Side-chain changes in an antibody designed against ParE

The target is the plasmid stabilization system protein ParE from Chryseobacterium: MKKVVWSVKAQKNYRDNLLYLKEFWTKKEIKKFMKAVDTAVVNISQNPYIGSAYEENIHYRKYLIVEQIYLYYRLTEKDEILLASFWNNYQNPEKLKKFLP

The starting binder is an antibody Fv, made of a VH and a VL chain: VH: QVQLVESGGGVVRPGRSLRLSCAASGFTDLLFRMNWVRQAPGKGLEWVAYIIVLLDDKYYRDSVKGRFTISRDDSKNTLYLQMNSLRTEDTAVYYCARTGWDPKIPGEPLYQKAVWGLGTTVTVSS VL: DIVMTQSPLSLSVTPGEPASISCRSSQSLLDRLGNSFLDWYLQKPGHSPQLLIYLASNRASGVPDRFSGSGSGTEYTLKISRVEAEDVGVYYCMQTLNTTLTFGQGTKLEIK

Predicted structure:
């Protein structure tokens, strides 16, 4: 298993998605999202190539968490997994390029 | 910076009730556990209860279940501990504390900025 | 509940000398990713507890580098490489793995 590192941006995006979901989803649905993120982190740590390559920057991979939210991540030079962003597909895709470190 | 200030402690007879308050100023994060931790005179630290603010999930030590209720008022950024049916063994300084994320919640395990209040004293005696 | 056992319960140290405090848990504090859910706190006389070490080995912000944590699974150690007068107080380990949080008994550190 590879070490997983959360970027400052990924931490903020995760919190922002939880706050958004709190406004529109039930407690049960929020817990399901949190479980999906936990599963994704474990799966990526065991197989870093499990996500799809991101066409706009092939150094990043994306992993679907729930219907509209992707986790963007990459391998670093230290052979660690950097979680870069949680991105909601309803947002402008050009902004995503600016958010990735 | 976050500051936590407890209030509501006092001297009461067994069987009575008190409500402790913990006012938070500054930043609060919905993913942190907000706790009550107590310390009897001359004794060590003992966790009492916590709430996961985002989920309103509440957890209690066995000796206080059914007697104590933890709650939060989002509009006042205030944590409460309602203590009913008080016993002499509940005598302690009660601390309000923000500790880290619950380990079952994926996120930032390295973002563990614990904050503790100064404590409020509860004395339960005949 | 996970029982946390500290050793020693009291420690008297000459300034400038090292100190070591052990903490044992009744069950593993590891998660599936290998994180050890064990924190160390210092309660100075007349003060509330302050975090020193989180997840077994990470120093909290503002904590001097003479403090270090190590261990995994069920056995953990806090080390102070050179004890200073300001280090007096009671040291606690706390597990954060379970829904019920538990502390060790405390280790009182005094200066000789």
């Amino acid at each position: 298993m590879k070490k997983v590192v959360w970027s400052v941006k990924a931490q903020k995006n995760y919190r922002d998605n939880l706050l958004y979901l709190k406004e529109f989803w039930t407690k049960k649905e929020i817990k399901k999202f949190m479980k999906a993120v936990d599963t994704a982190v474990v799966n990526i740590s065991q197989n870093p190539y499990i996500g799809s390559a991101y066409e706009e920057n092939i150094h990043y991979r994306k992993y679907l968490i729930v219907e509209q939210i992707y986790l963007y991540y990459r391998l670093t030079e230290k052979d660690e997994i950097l979680l870069a962003s949680f991105w909601n597909n309803y947002q402008n895709p050009e902004k995503l390029k600016k958010f990735l470190p | 910076q976050v500051q936590l200030v407890e209030s509501g402690g006092g001297v009461v007879r067994p069987g009575r009730s008190l409500r402790l308050s913990c006012a938070a100023s500054g930043f609060t994060d919905l993913l942190f556990r907000m706790n009550w931790v107590r310390q009897a005179p001359g004794k060590g630290l003992e966790w009492v209860a916590y709430i996961i603010v985002l989920l309103d999930d509440k957890y209690y030590r066995d000796s206080v279940k059914g007697r104590f209720t933890i709650s939060r008022d989002d509009s006042k950024n205030t944590l409460y501990l309602q203590m009913n049916s008080l016993r002499t063994e509940d005598t302690a300084v009660y601390y309000c504390a923000r500790t880290g994320w619950d380990p079952k919640i994926p996120g930032e395990p390295l973002y563990q900025k614990a904050v503790w209040g100064l404590g409020t004293t509860v004395t339960v005696s005949s | 509940d996970i029982v946390m056992t500290q050793s020693p319960l009291s420690l008297s140290v000459t300034p400038g000398e090292p100190a070591s405090i052990s903490c044992r848990s009744s069950q593993s504090l590891l998660d599936r990713l290998g994180n050890s859910f064990l924190d160390w706190y210092l309660q100075k006389p007349g003060h509330s507890p302050q975090l020193l070490i989180y997840l077994a080995s990470n120093r909290a912000s503002g904590v001097p580098d003479r403090f270090s944590g190590s261990g995994s699974g069920t056995e953990y150690t806090l080390k102070i490489s050179r004890v200073e007068a300001e280090d007096v107080g009671v040291y606690y380990c706390m597990q954060t793995l379970n829904t019920t949080l538990t502390f060790g008994q405390g280790t009182k550190l005094e200066i000789k």

The site is mostly helical, with hydrophobic residues lying among charged ones. In the starting design, CDR-H1 sits against ParE's Arg15, Leu18 and Leu19, while CDR-H2 reaches from Leu18 and Lys22 to Lys27, Ile30, Lys31 and Met34. CDR-H3 also meets Met34, and CDR-L1 lies by Asp38, Val41 and Val42.

Binder residues are marked VH or VL and numbered sequentially along each chain, and unmarked residues belong to the target. All structures and binding effects here are inferred by computation, not observed in experiments. Each variant is made from, and compared with, the best design so far, called the parent sequence.

The predicted effect of VH Glu108→Ser, in CDR-H3, is to improve binding. Both side chains only graze Gln11, but nearby VH Lys104 gains a salt bridge with Asp38. Removing a negative charge from the loop may free that lysine to pair with the target. This variant becomes the parent sequence.

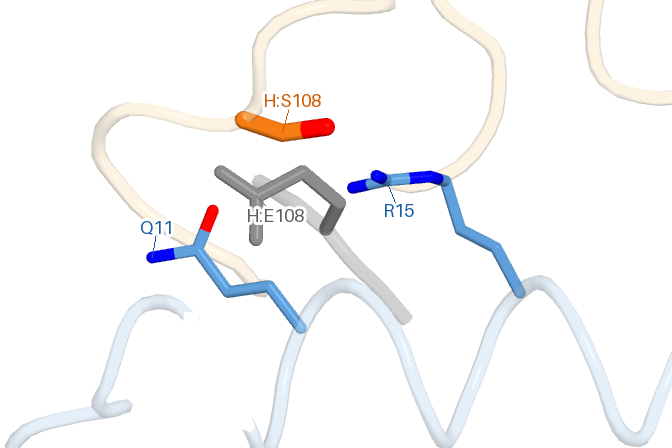
VH Glu108→Ser near Gln11 and Arg15, with the old binder overlaid on the new pose, the old side chain gray, the new one orange and target residues blue. The close-ups each come from a single predicted structure, whose polar contacts are dashed; a bond that most other predictions lack is treated as absent in the text.

Given VH Phe32→Tyr in CDR-H1 plus VH Pro106→Leu and VH Leu110→Asn in CDR-H3, the binder is expected to bind better. The old residues touch ParE faintly at most, and the new ones make no lasting contact. Elsewhere, VH Lys104 settles against Trp6 and Tyr14 and hydrogen-bonds to the latter, while VH Leu55 loses a backbone hydrogen bond to Lys27. The benefit looks indirect and cannot be assigned to one mutation. All three are carried forward.

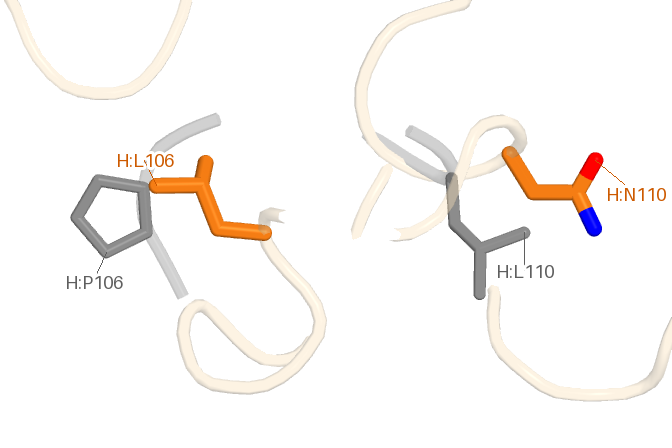
VH Pro106→Leu and VH Leu110→Asn, with the old binder overlaid on the new pose.

Judged against the parent sequence, the VH Lys104→Leu variant has a looser predicted hold. Leucine still rests on Trp6 and Tyr14 and adds Gln11, but it leaves Val37 and the pose shifts. Without an amine it forms neither the Tyr14 hydrogen bond nor the Asp38 salt bridge, which probably explains the loss. The lysine stays.

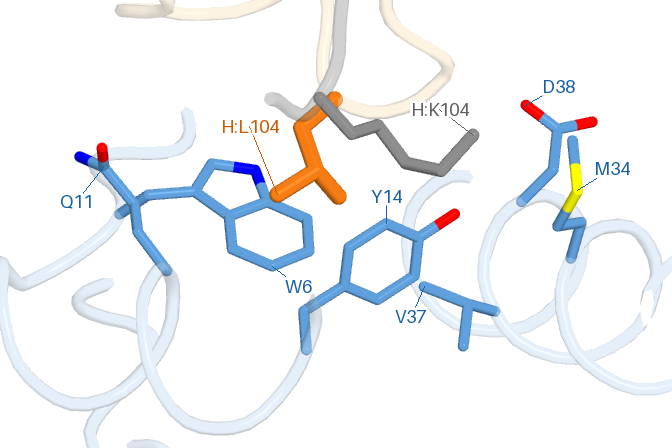
VH Lys104→Leu among Trp6, Gln11, Tyr14, Met34, Val37 and Asp38.

The variant combining VH Leu31→Arg, VH Asp57→Ser and VH Gly107→Tyr is modelled as a far weaker binder, and cannot be placed reliably on ParE. In the parent sequence, VH Leu31 nestles among Arg15, Leu18 and Leu19, VH Asp57 pairs with Lys27 and Lys31, and VH Gly107 makes a backbone hydrogen bond to Gln11. Disturbing any of these could be responsible.

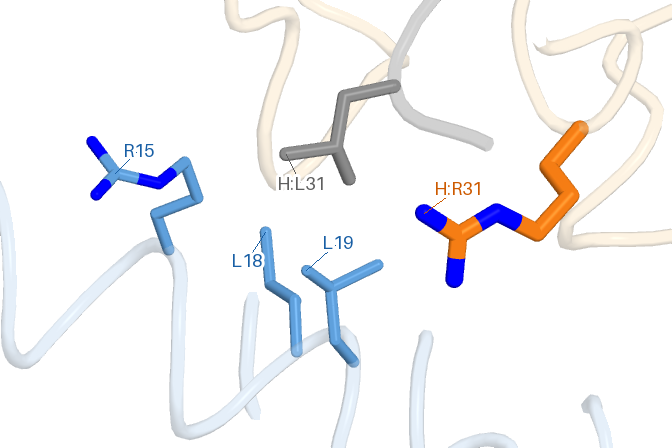
VH Leu31→Arg beside Arg15, Leu18 and Leu19, with the variant overlaid on the earlier pose.

On its own, VH Leu31→Gln sharply reduces predicted binding. Again no trustworthy pose emerges. Glutamine is close to leucine in size but has a polar tip, so the result suggests that the patch formed by Leu18, Leu19 and the stem of Arg15 needs a hydrophobic partner.

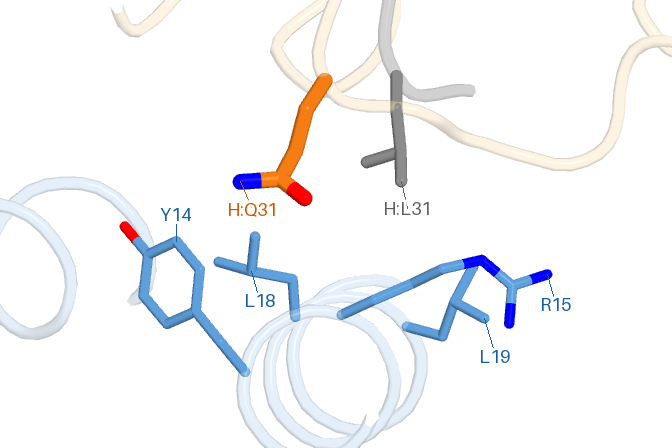
VH Leu31→Gln with Tyr14, Arg15, Leu18 and Leu19.

What VH Leu31→Val, VH Leu54→Asp and VH Leu55→Asp together do to computed binding is reduce it greatly, leaving the pose uncertain. In the parent's CDR-H2, VH Leu54 lies against Leu18 and Lys22, and VH Leu55 against Ile30 and Lys31. Despite the nearby lysines, aspartates probably suit this greasy surface poorly, though the shorter valine may share the blame.

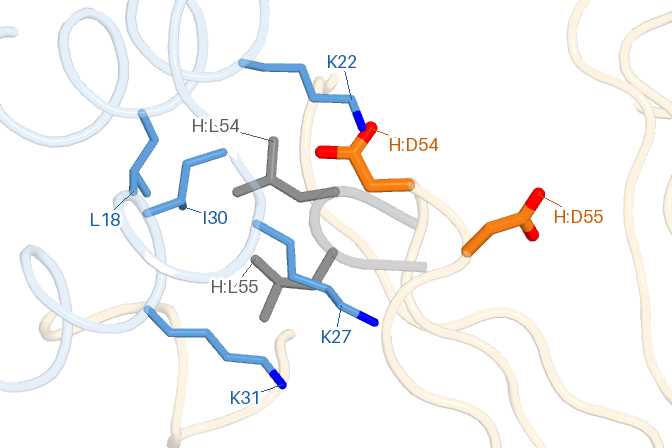
VH Leu54→Asp and VH Leu55→Asp near Leu18, Lys22, Lys27, Ile30 and Lys31, with the variant overlaid on the earlier pose.

If the binder is given VH Leu54→Tyr, it is predicted to bind far worse. Tyrosine keeps touching Lys22, but trades Leu18 for Ile30, and the backbone hydrogen bond moves from Lys22 to Lys27. The pose shifts, and VH Leu31 comes away from Arg15 and Leu19. The ring seems too bulky to fit where leucine does.

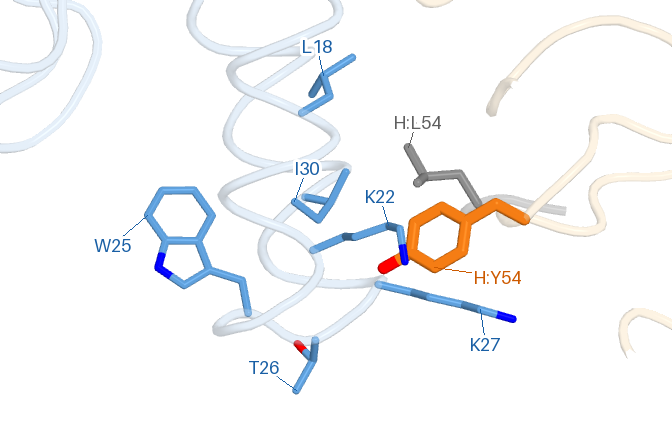
VH Leu54→Tyr among Leu18, Lys22, Trp25, Thr26, Lys27 and Ile30.

With VL Arg32→Tyr in CDR-L1, the modelled grip on ParE is looser. The arginine only brushes Met1 and Val42, and tyrosine finds no stable contact. The cost may be indirect, since VL Leu33 leaves Asp38 and Val41, and VH Lys104 loses its hydrogen bond to Tyr14.

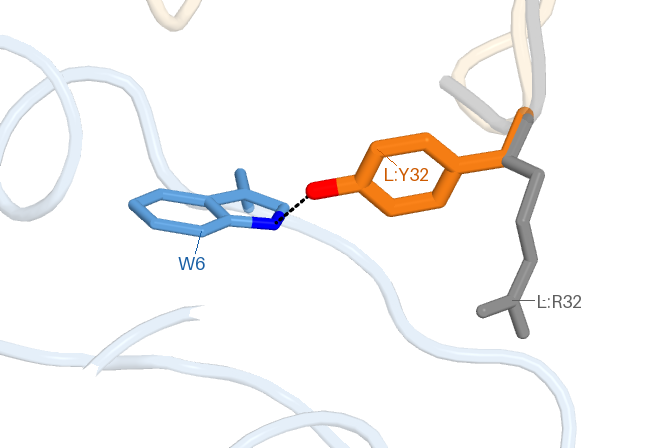
VL Arg32→Tyr with Trp6, the old binder overlaid on the new pose.

The VH Lys113→Arg variant is a stronger predicted binder than the parent sequence. Neither side chain at this CDR-H3 position engages ParE steadily, and VH Gly107 even loses its backbone hydrogen bond to Gln11, so the contacts do not explain the gain. The arginine joins the parent sequence.

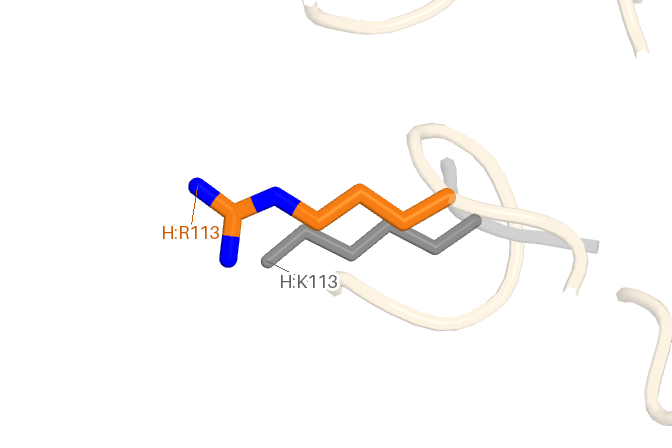
VH Lys113→Arg, with no target residue near enough to draw.

In this binder, VH Ile105→Gln greatly reduces expected binding. Isoleucine, in CDR-H3, leans on Tyr14 and Arg15. Glutamine keeps Tyr14 and hydrogen-bonds to the backbone of Gln11, but gives up Arg15, while VH Asp102 loses its packing against Tyr14 and Met34. The new polar bond apparently cannot repay the lost fit.

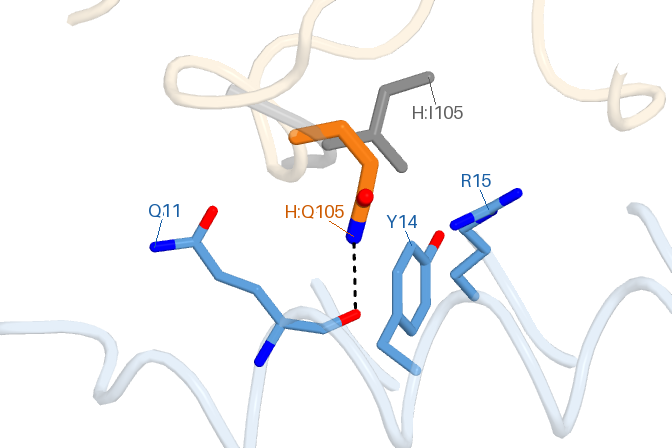
VH Ile105→Gln beside Gln11, Tyr14 and Arg15.

The computed effect of combining VH Leu31→Lys, VH Lys104→Thr and VH Gly107→Ser is a large drop in binding, with no dependable pose. The set puts a positive charge beside Arg15, removes the one that pairs with Asp38, and replaces a flexible glycine at the edge of the interface. Each could plausibly hurt, and their effects cannot be separated.

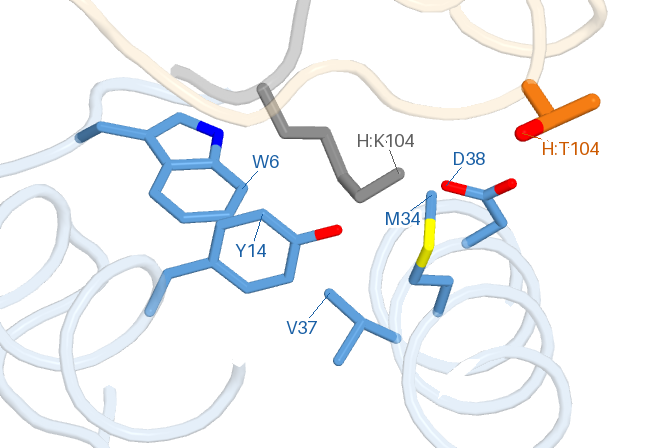
VH Lys104→Thr near Trp6, Tyr14, Met34, Val37 and Asp38, with the variant overlaid on the earlier pose.

Given VH Lys104→Val, the antibody is expected to bind much worse. Valine touches Trp6, Tyr14, Val37 and Asp38, the same residues as lysine, but without the hydrogen bond or salt bridge. VL Arg32 pairs with Asp38 instead, while VH Leu31 slips off Leu18 and Leu19. Merely occupying this spot does not seem to be enough.

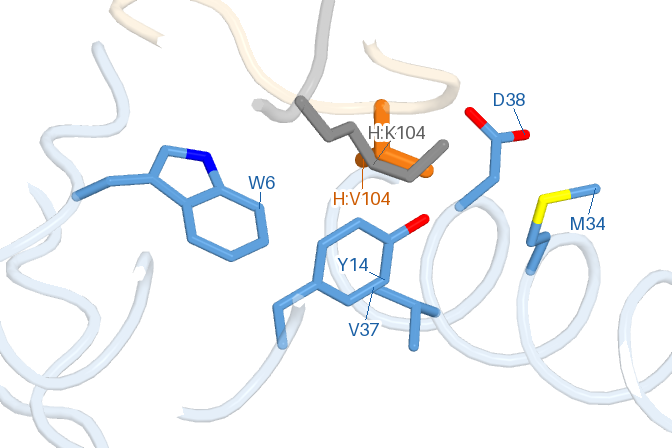
VH Lys104→Val among Trp6, Tyr14, Met34, Val37 and Asp38.

Next to the parent sequence, the VH Lys104→Asn variant's predicted hold is far looser. Asparagine retains only packing against Tyr14, and the binder shifts on the target. Polarity alone appears to be no substitute for lysine's reach and charge.

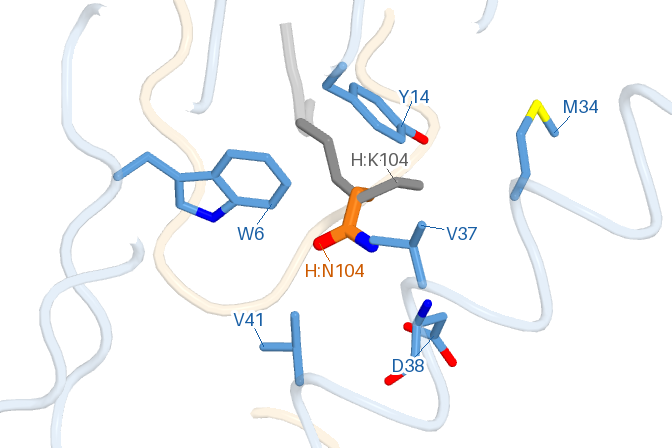
VH Lys104→Asn with Trp6, Tyr14, Met34, Val37, Asp38 and Val41.

The VH Leu31→Asp variant is computed to be a much weaker binder. The aspartate forms a salt bridge with Arg15, and so does VH Asp29, but the position no longer covers Leu18 and Leu19. As the glutamine variant at this position also suggests, hydrophobic cover seems to matter more here than polar pairing.

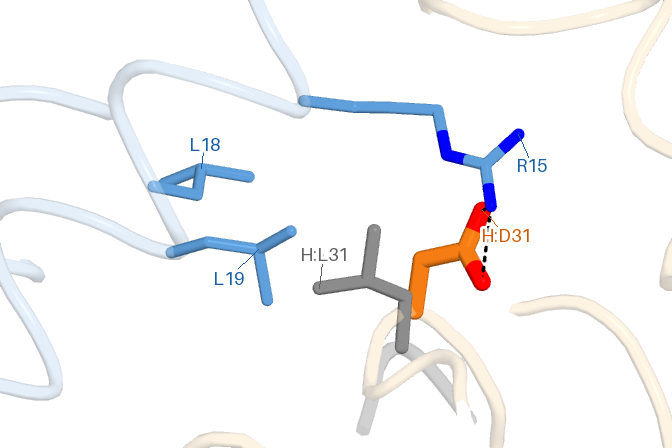
VH Leu31→Asp beside Arg15, Leu18 and Leu19.

Tried again, now alongside VH Arg113, VH Lys104→Leu cuts predicted binding steeply. Leucine stays against Trp6 and Tyr14 but loses Val37 and lysine's polar bonds, and VH Asp102 lets go of Tyr14. VL Arg32 picks up Asp38, as in the valine variant, apparently without making up the difference.

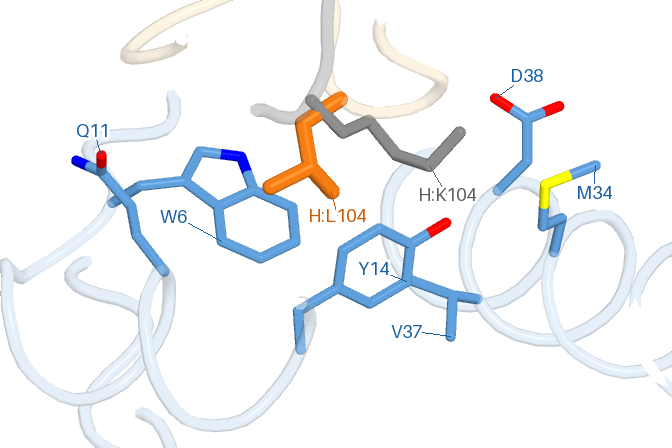
VH Lys104→Leu with Trp6, Gln11, Tyr14, Met34, Val37 and Asp38.

What VH Leu30→Ile, VH Trp101→Gly and VL Leu97→Tyr do to modelled binding is lower it greatly. The CDR-H1 isoleucine keeps Leu19 and swaps Lys22 for Leu18, the CDR-H3 glycine loses tryptophan's contact with Met34, and the CDR-L3 position has no steady contact either way. The pose also shifts. Removing the large ring is a plausible cause, but this variant does not isolate it.

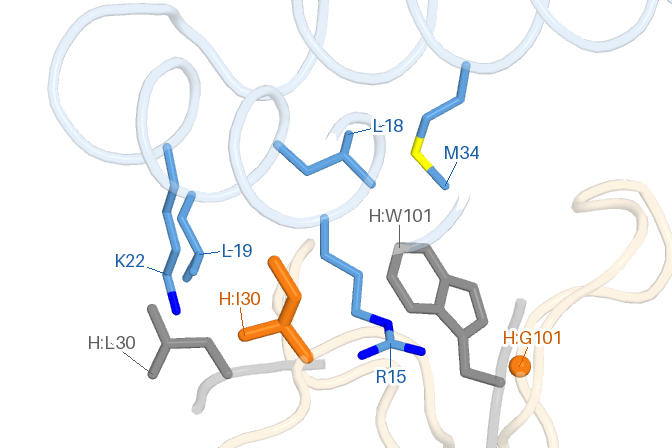
VH Leu30→Ile and VH Trp101→Gly near Arg15, Leu18, Leu19, Lys22 and Met34.

With VH Leu30→Ile alone, the binder is predicted to bind about the same. Isoleucine holds on to Leu19 and drops Lys22, and the parent sequence keeps its leucine. The previous loss therefore probably comes from the other mutations, or from the combination.

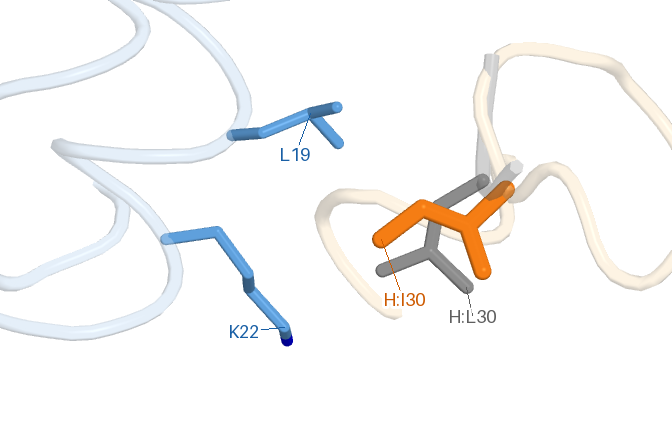
VH Leu30→Ile beside Leu19 and Lys22.

Judged against the parent sequence, a variant with VH Leu30→Asp, VL Arg32→Gln and VL Leu33→Tyr has a far looser computed hold. The aspartate forms a salt bridge with Lys22 but leaves Leu19. The glutamine exchanges arginine's contacts, by now Thr39 and Val42, for a hydrogen bond to the Asp38 backbone. The tyrosine keeps leucine's packing against Asp38 and Val41 and adds a hydrogen bond to Asp38. Meanwhile CDR-H2 loses contacts with Lys22, Lys27 and Ile30. The losses seem to outweigh the new polar bonds, though no single mutation can be blamed.

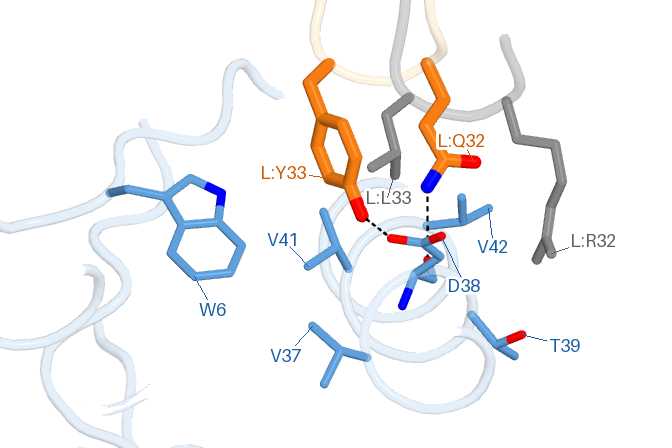
VL Leu33→Tyr and VL Arg32→Gln among Trp6, Val37, Asp38, Thr39, Val41 and Val42.

The best design overall is: VH: QVQLVESGGGVVRPGRSLRLSCAASGFTDLLYRMNWVRQAPGKGLEWVAYIIVLLDDKYYRDSVKGRFTISRDDSKNTLYLQMNSLRTEDTAVYYCARTGWDPKILGSPNYQRAVWGLGTTVTVSS VL: DIVMTQSPLSLSVTPGEPASISCRSSQSLLDRLGNSFLDWYLQKPGHSPQLLIYLASNRASGVPDRFSGSGSGTEYTLKISRVEAEDVGVYYCMQTLNTTLTFGQGTKLEIK

It carries VH Phe32→Tyr, VH Pro106→Leu, VH Glu108→Ser, VH Leu110→Asn and VH Lys113→Arg, and is predicted to bind far better than the start. Its interface is modelled with confidence, yet none of these residues makes a steady contact in it, so they may work by helping the loops present other side chains.

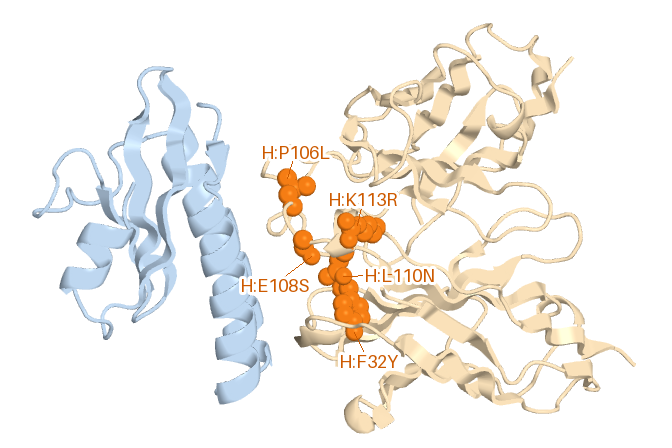
The final complex, with ParE pale blue, the binder pale orange and side chains that differ from the start as orange spheres.

Against this face of ParE, the predictions favor a long, positively charged side chain at VH position 104, where lysine lies along Trp6, Tyr14 and Val37 while bonding to Tyr14 and Asp38. They also favor medium-sized hydrophobic residues along the helices: VH Leu31 over Arg15, Leu18 and Leu19, VH Leu54 among Leu18, Lys22 and Ile30, VH Ile105 against Tyr14 and Arg15, and either leucine or isoleucine at VH position 30. At VL position 32, arginine is preferred to tyrosine.

The remaining contacts are not tested one at a time. VH Leu55 covers Ile30 and Lys31, VH Asp57 pairs with Lys27 and Lys31, VH Trp101 meets Met34, VH Asp102 hydrogen-bonds to Tyr14, and VL Leu33 rests on Asp38 and Val41.

The predictions argue against shorter, neutral replacements for VH Lys104, a bulky ring in place of VH Leu54, and polar residues in place of VH Leu31 or VH Ile105, even when the swap offers a new salt bridge or hydrogen bond.